Editing a nanobody against a bacterial type-4 uracil-DNA glycosylase

Target sequence: MIDLSNKVSTCHKCPLAKMRRHVVFGEGDVNSDILLIGEAPGFHEDQRGKPFVGEAGQLLDKILAAINLNRKNLYITNVLKCRPPKNRDPEPYERAACFPILQKQIEIIKPKYILVLGRIAAHVLLNTSRPLSNLRNRVYRKYGALMVITYHPAALLRNANLKRDTWEDVQVFQKCFSGTYNGDVIDLDNL

Starting nanobody: DVQLVESGGGSVQAGGSLRLSCAASGRTVDFYHMAWFRQAPGKEREFVVAINLKDGSTSYADSVKGRFTISVDNAKDTVYLQMNSLKPEDTAVYYCAASVRDRRSREHHLYWGLGTQVTVSS

This is the structural model for those sequences.
Amino acid sequence: MIDLSNKVSTCHKCPLAKMRRHVVFGEGDVNSDILLIGEAPGFHEDQRGKPFVGEAGQLLDKILAAINLNRKNLYITNVLKCRPPKNRDPEPYERAACFPILQKQIEIIKPKYILVLGRIAAHVLLNTSRPLSNLRNRVYRKYGALMVITYHPAALLRNANLKRDTWEDVQVFQKCFSGTYNGDVIDLDNL
Amino acid sequence: DVQLVESGGGSVQAGGSLRLSCAASGRTVDFYHMAWFRQAPGKEREFVVAINLKDGSTSYADSVKGRFTISVDNAKDTVYLQMNSLKPEDTAVYYCAASVRDRRSREHHLYWGLGTQVTVSS
Repeated sequence: MIDLSNKVSTCHKCPLAKMRRHVVFGEGDVNSDILLIGEAPGFHEDQRGKPFVGEAGQLLDKILAAINLNRKNLYITNVLKCRPPKNRDPEPYERAACFPILQKQIEIIKPKYILVLGRIAAHVLLNTSRPLSNLRNRVYRKYGALMVITYHPAALLRNANLKRDTWEDVQVFQKCFSGTYNGDVIDLDNL
Repeated sequence: DVQLVESGGGSVQAGGSLRLSCAASGRTVDFYHMAWFRQAPGKEREFVVAINLKDGSTSYADSVKGRFTISVDNAKDTVYLQMNSLKPEDTAVYYCAASVRDRRSREHHLYWGLGTQVTVSS
């Protein structure tokens, strides 16, 4: 993990390298069974070089605490490691250029449980363009892990109506890592 | 469905030039971006260049800037990559990629070609 982080710290694999302030590689316990995947760095993440340190990150900490998780005991990263200008959505080619770094992180961490935060992360990981409302409320198997998809915390700051669905999704995620989930699993590894 | 077919790959001596083509087949769609990626043996696929088809703006990887030029012929739904001053490090399979914007959902999908081999001898 450290060697990959060092190589990525000076990454120039896409045009965002010229516009970022810092690479936001990821943070947490490399040996954790739990991996959180967001979309891209925002303003504060870009300044600090750390994922989820702005208002959305503070809300994420509250959500994690409510399901008995602490960010110190899991790994957090994004699909993109570089901030898009003005926090615009990353372009499809930008997502494709950065995705191999996330694949290597997943191979190193070998998580048992993945929580996917937001539309862009879901689209990259599932290779789909379907609305997030069609992708949540499910448990998937991918990368040998149980995967749950929910809204990004930044979306909750803009639209409180999404909080109830997000709470349902993270409770399902809690059942997964607690070993008590007994519902259906959509197996994406054996398609 | 949309299919992308690359052509124009081959072998060339260092310092030489090649021109790659990528043509869409099947049905006509409104592409939003077109891009080239490449993958050398034992390495990850890496970004080379993209063009925004709405405003014509381009973005080049630093390793190819000044040597490679992307262009497009919208009348034929073809994108080109002119590769000049080729180096052995440019040896890779080159992939065309194109994004389509779903008009209803505002979602983007990225289509990939099958790739064309470029080999640059020292």

The target is a bacterial type-4 uracil-DNA glycosylase, a DNA repair enzyme. The site centres on its helix carrying Pro92, Tyr93, Ala96 and Ala97, which the nanobody covers with CDR and framework residues. Nearby, the binder's Glu44 forms salt bridges with target Lys13 and Lys104, and its Asp62 with Lys18, while CDR3 reaches target Arg119, His123 and Ser129. Nanobody numbering is simply sequential.

All structures and binding outcomes here are computed predictions, not measurements. Each round edits the working design, meaning the best so far. Edited residues belong to the binder, and the partners named for them belong to the target.

Round 1. The edits are E107Y and L110S, both in CDR3. Glu107 forms a salt bridge with Arg119 and rests against His123 and Ser129, while Leu110 lies on Pro92. Upon these edits, the complex is predicted to form far less readily. No reliable pose emerges. Losing an acid beside an arginine could be responsible, as could losing the nonpolar cover over the proline.

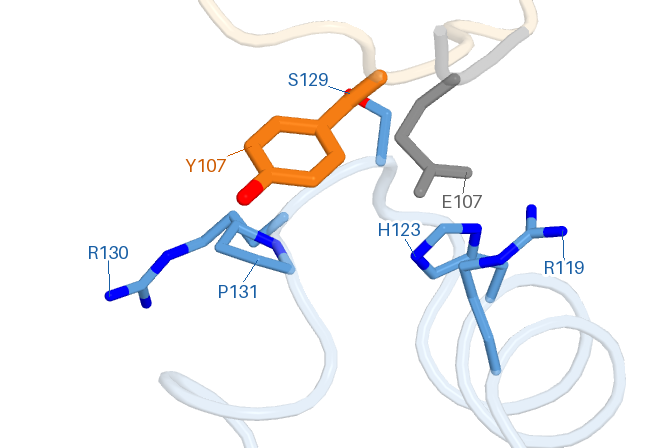
E107Y near Arg119, His123 and Ser129, with the old side chain gray, the new one orange and target residues blue. The close-ups each come from a single predicted structure, whose polar contacts are dashed; the description keeps to bonds found in a majority of the models.

Round 2. E107D and L110P again replace the partners of Arg119 and Pro92. This variant will presumably bind much more weakly than the working design. It has no dependable placement on the target. Aspartate keeps the charge with less reach, while proline restricts the backbone and removes its NH, so it may distort CDR3.

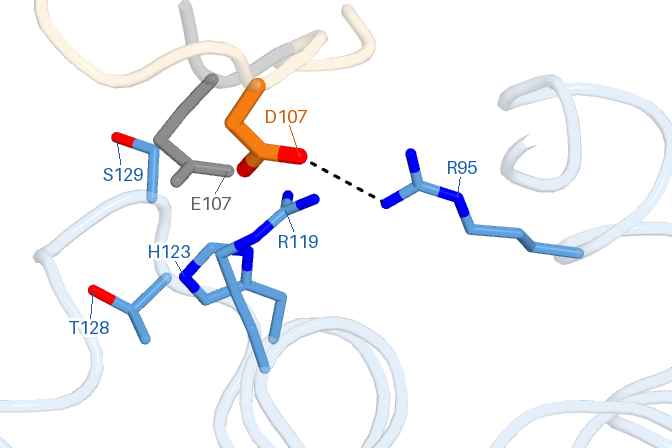
E107D with target Arg95, Arg119, His123 and Ser129.

Round 3. The edits are A50L, S59V, H109F and L110P. In CDR2, Ala50 touches Tyr93 and Ser59 touches Pro15. In CDR3, His109 only grazes Asn127 and Leu110 covers Pro92. For this mutant, predicted binding is greatly diminished. The complex is too uncertain to read contacts from. Proline at 110 is again a suspect, and leucine may not fit where alanine already meets the tyrosine.

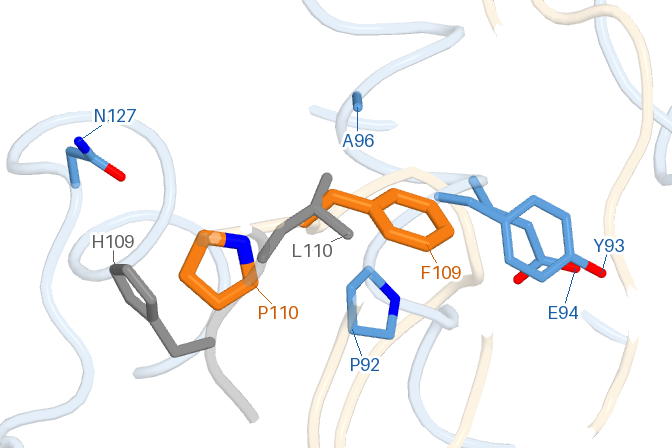
L110P and H109F, laid onto the earlier pose, near Pro92, Ala96 and Asn127.

Round 4. S99A and L110Q change CDR3 residues that both lie against Pro92. Should they be adopted, the target is expected to be held far more weakly. No convincing pose is found. Glutamine's polar amide is plausibly a poorer cover for a proline ring than leucine, although the effect of Ala99 cannot be separated.

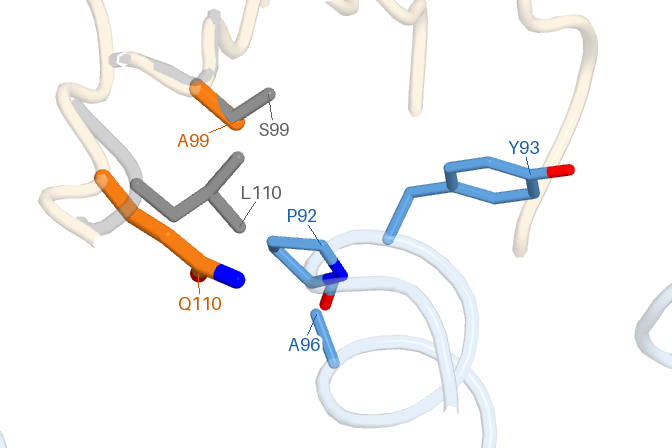
L110Q and S99A, laid onto the earlier pose, beside Pro92, Tyr93 and Ala96.

Round 5. The edits are H33R, A35W, S99I and L110Y. In CDR1, His33 rests on Glu91 and Tyr93, and Ala35 just brushes Tyr93. Ser99 and Leu110 flank Pro92. Introduced into the binder, these edits give a predicted affinity that is badly compromised. The binder finds no settled position. Every replacement is larger than the original, so crowding against the helix is a reasonable guess.

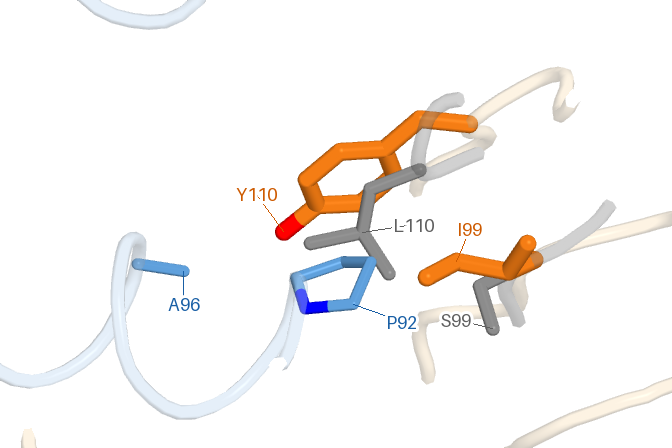
L110Y and S99I, laid onto the earlier pose, beside Pro92 and Ala96.

Round 6. The edits are Y32F, H33F, E107R and L110A. Tyr32 skims Glu91, His33 meets Glu91 and Tyr93, Glu107 pairs with Arg119, and Leu110 sits on Pro92. What this variant does to predicted binding is reduce it sharply. There is no trustworthy pose. Arg107 would bring a positive charge toward Arg119, and Ala110 offers little surface to Pro92, so either could hurt.

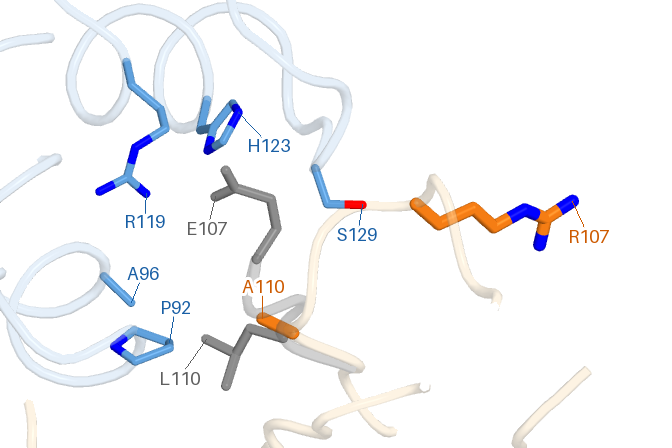
E107R and L110A, laid onto the earlier pose, with Pro92, Arg119, His123 and Ser129.

Round 7. The edits are H33Y, S59T, S99A and L110W. His33 contacts Glu91 and Tyr93, Ser59 contacts Pro15, and Ser99 and Leu110 contact Pro92. Upon these edits, the complex is predicted to form far more readily, and this becomes the working design. Tyr33 hydrogen bonds to Glu91 and lies across Pro92 and Tyr93. Trp110 covers Pro92 and Ala96, with a backbone hydrogen bond to Asn127. Thr59 meets Tyr93, while Ala99 has no lasting contact. Elsewhere, binder Glu107 leaves Arg119 for Thr128 and Arg130, and binder Phe47 gains a backbone-to-backbone hydrogen bond with Lys13. Aromatic rings pack well against proline, so enclosing Pro92 is a likely source of the gain, though no edit is isolated.

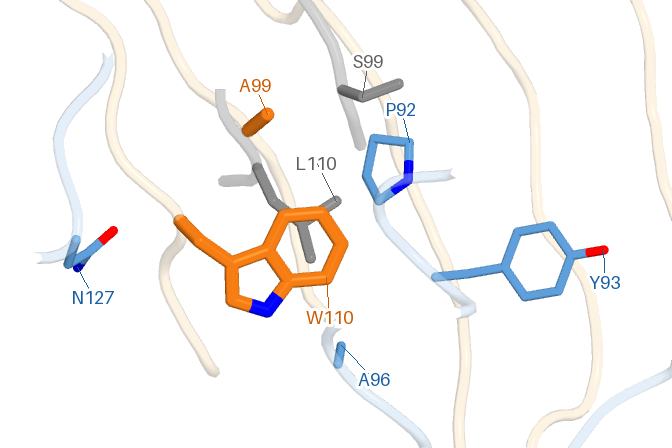
L110W and S99A with Pro92, Tyr93, Ala96 and Asn127.

Round 8. The edits are Y33W, E107D, H108S and H109T. Tyr33 hydrogen bonds to Glu91, and Glu107 to Thr128 while leaning on Arg130. His108 bonds through its backbone to Ser129, and His109 bonds to the backbone of Asn127. The variant will presumably bind much more weakly than the working design. Trp33 keeps the Glu91 bond, but CDR3 changes partners: Asp107 forms salt bridges with Arg95 and Arg119, Ser108 makes only glancing contact, and Thr109 bonds to Ser129. Binder Phe47 loses its bond to Lys13. The new salt bridges apparently do not make up for the shifted fit.

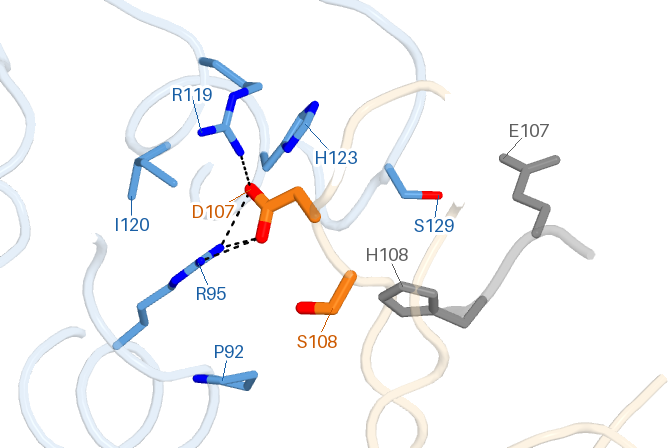
E107D and H108S, with the old binder laid onto the new pose, among Arg95, Arg119, His123 and Ser129.

Round 9. The edits are Y33D, R106P, E107L and H109Q. Tyr33, Glu107 and His109 hydrogen bond to Glu91, Thr128 and Asn127 respectively, while Arg106 has no regular partner. For this mutant, predicted binding is severely diminished. No clear pose results. Asp33 would set an acid beside Glu91 and remove a ring from Pro92, and leucine at 107 has no side-chain group for hydrogen bonding. Both are plausible costs.

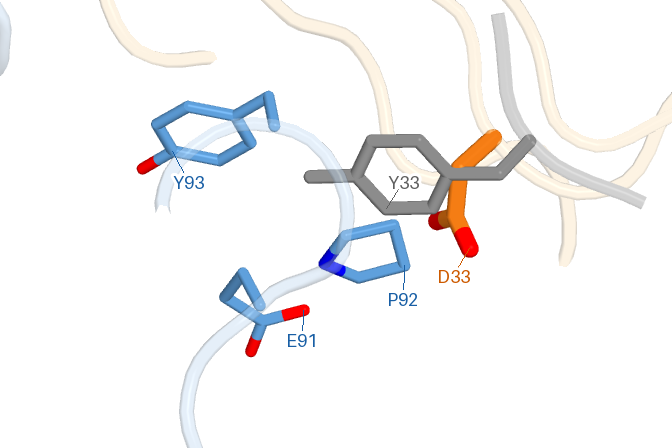
Y33D beside Glu91, Pro92 and Tyr93.

Round 10. The edits are R106K and W110F. Arg106 makes no persistent contact, and Trp110 spans Pro92 and Ala96. Should these be adopted, the target is expected to be held far more weakly. Conservative as both look, the pose becomes unreliable. Since only 110 is in steady contact, the likelier explanation is that phenylalanine covers too little of the helix, though Arg106 could help shape the loop.

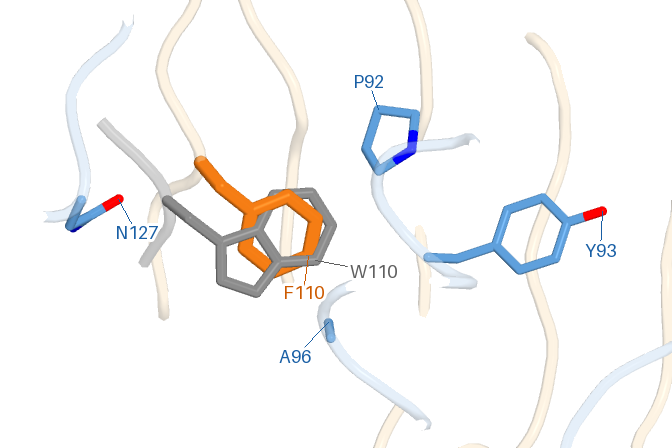
W110F with Pro92, Tyr93, Ala96 and Asn127.

Round 11. The edits are E107D and H108S. Glu107 bonds to Thr128 and leans on Arg130, while His108 rests on Ser129 and bonds to it through the backbone. Introduced into the binder, the pair gives a predicted affinity that is improved, and this becomes the working design. Asp107 hydrogen bonds to Thr128 and Ser129, including the latter's backbone, and stays against Arg130. Ser108 pairs backbone to backbone with Ser129. Shorter side chains probably let CDR3 lie closer to this target loop. Round 8 contains the same pair, so its loss points to Y33W, H109T or both, at least in that combination.

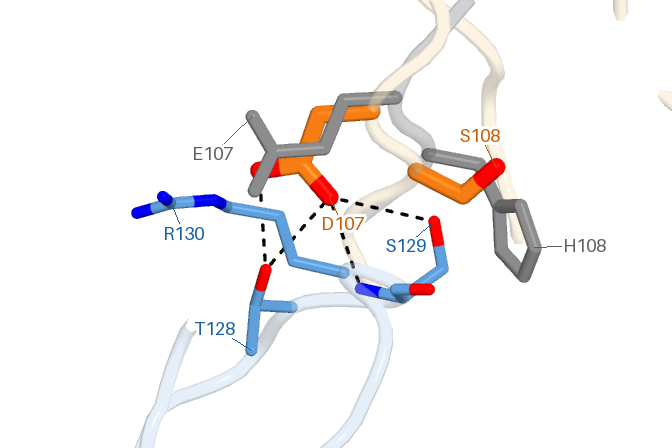
E107D and H108S with Thr128, Ser129 and Arg130.

Round 12. The edits are T59V and W110Y. Thr59 touches Tyr93, and Trp110 covers Pro92 and Ala96 with its backbone bonded to Asn127. What this variant does to predicted binding is reduce it greatly. Yet Tyr110 keeps the same partners, Val59 touches Pro15 as well as Tyr93, and the only loss is binder Phe47's contact with Cys14. The contacts do not explain so large a drop. A smaller ring at 110 is a suspect shared with round 10.

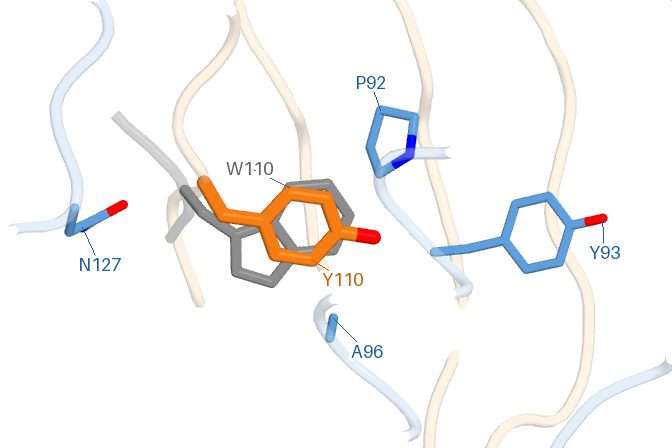
W110Y with Pro92, Tyr93, Ala96 and Asn127.

Round 13. The edits are Y33H, T59S, D107L and H109L. Tyr33 bonds to Glu91, Thr59 touches Tyr93, Asp107 bonds to Thr128 and Ser129, and His109 bonds to Asn127. Upon these edits, the complex is predicted to form far less readily. No credible pose remains. Leucine side chains cannot replace the hydrogen bonds to the target loop, and restoring the starting residues at 33 and 59 may add to the loss.

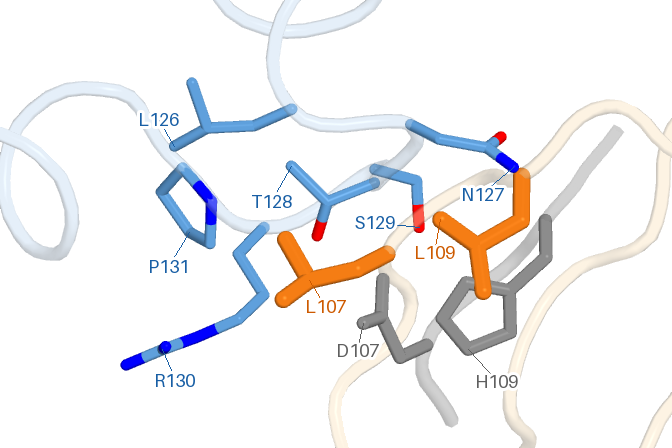
D107L and H109L, laid onto the earlier pose, along Asn127, Thr128, Ser129 and Arg130.

Round 14. The edits are Y33W, T59A, S108L and H109W. Tyr33 meets Glu91, Pro92 and Tyr93, Thr59 meets Tyr93, and Ser108 and His109 bond to Ser129 and Asn127 respectively. The variant will presumably bind much more weakly than the working design. Trp33 and Ala59 keep their partners, but Leu108 loses steady contact, Trp109 merely brushes Pro92, and binder Asp107 loses its bond to Thr128. Bulky residues seem to pull CDR3 off the target loop. As in round 8, Trp33 comes with the loss of His109, so their effects remain entangled.

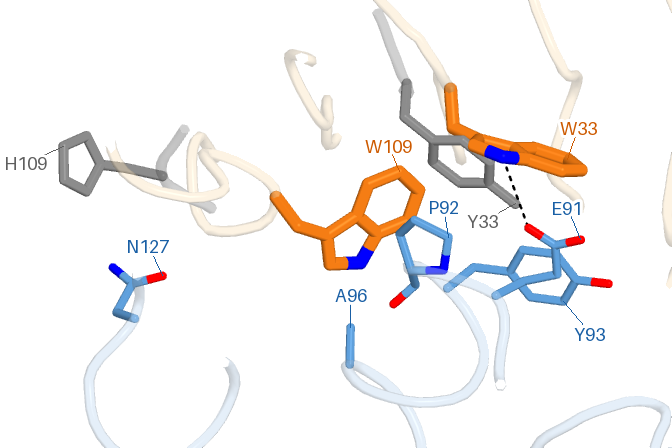
Y33W and H109W with Glu91, Pro92, Tyr93 and Asn127.

Round 15. The edits are A35V, A50D, D107Y and S108Q. Ala35 grazes Tyr93 and Ala50 sits against it, while Asp107 and Ser108 bond to Ser129, with Asp107 also holding Thr128. For this mutant, predicted binding is strongly diminished. Its placement is uncertain. Asp50 may bury a charge against the tyrosine ring, and the larger CDR3 residues may spoil the close fit to the loop.

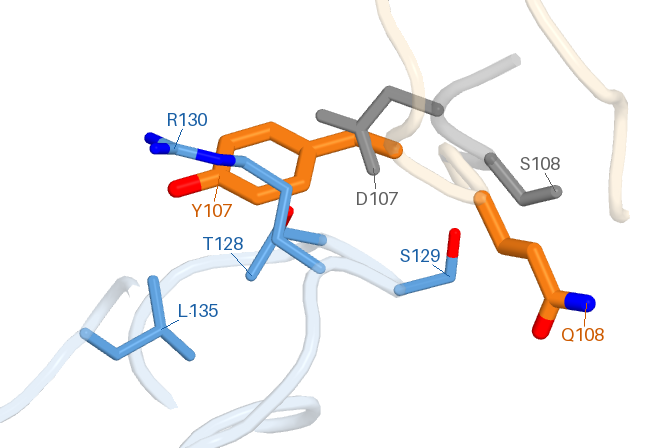
D107Y and S108Q, laid onto the earlier pose, near Thr128, Ser129 and Arg130.

Round 16. The edits are V29G, D107S, S108Y and W110L. Val29 has no stable contact, Asp107 and Ser108 hold the loop around Ser129, and Trp110 covers Pro92 and Ala96. Should these be adopted, the target is expected to be held far more weakly. No well-defined complex appears. The likely trouble is that the loop contacts and the helix cover are disturbed together.

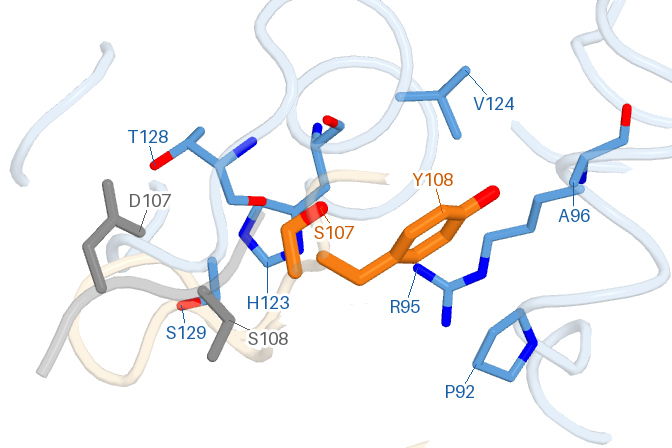
D107S and S108Y, laid onto the earlier pose, near Arg95, His123, Thr128 and Ser129.

The best design overall comes from round 11 and carries H33Y, S59T, S99A, E107D, H108S and L110W. It has a confidently modelled interface and is predicted to bind far better than the start.

Final nanobody: DVQLVESGGGSVQAGGSLRLSCAASGRTVDFYYMAWFRQAPGKEREFVVAINLKDGSTTYADSVKGRFTISVDNAKDTVYLQMNSLKPEDTAVYYCAAAVRDRRSRDSHWYWGLGTQVTVSS

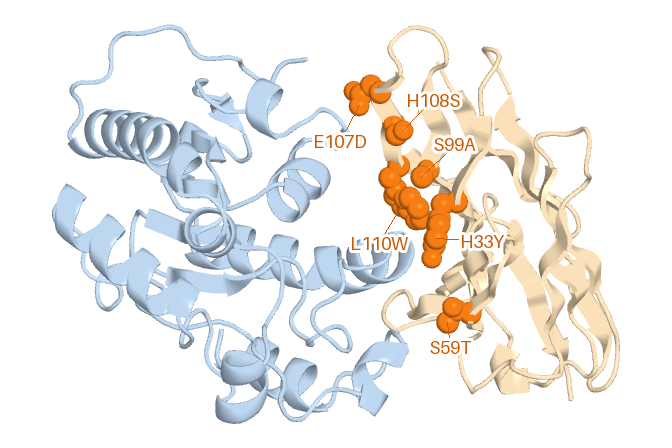
The final complex, with the target pale blue, the binder pale orange and side chains that differ from the start as orange spheres.

So what does this target want? On its helix, the predictions favor broad aromatic cover: binder Trp110 over Pro92 and Ala96, and Tyr33 over Pro92 and Tyr93 with a hydrogen bond to Glu91. Binder Ala50 and Thr59 fit compactly against Tyr93. Along the target loop from Asn127 to Arg130, they favor a short acid at 107, a small residue at 108 and histidine at 109, all hydrogen bonding. The framework residues, never edited, complete the interface: Phe37, Phe47 and Trp112 supply packing, while Glu44 and Asp62 pair with target lysines.

The predictions argue against shrinking Trp110, putting bulky or nonpolar side chains at 107 to 109, and placing acids at 33 or 50. These edits always came in groups, so the evidence is firmer for the combinations than for any single position.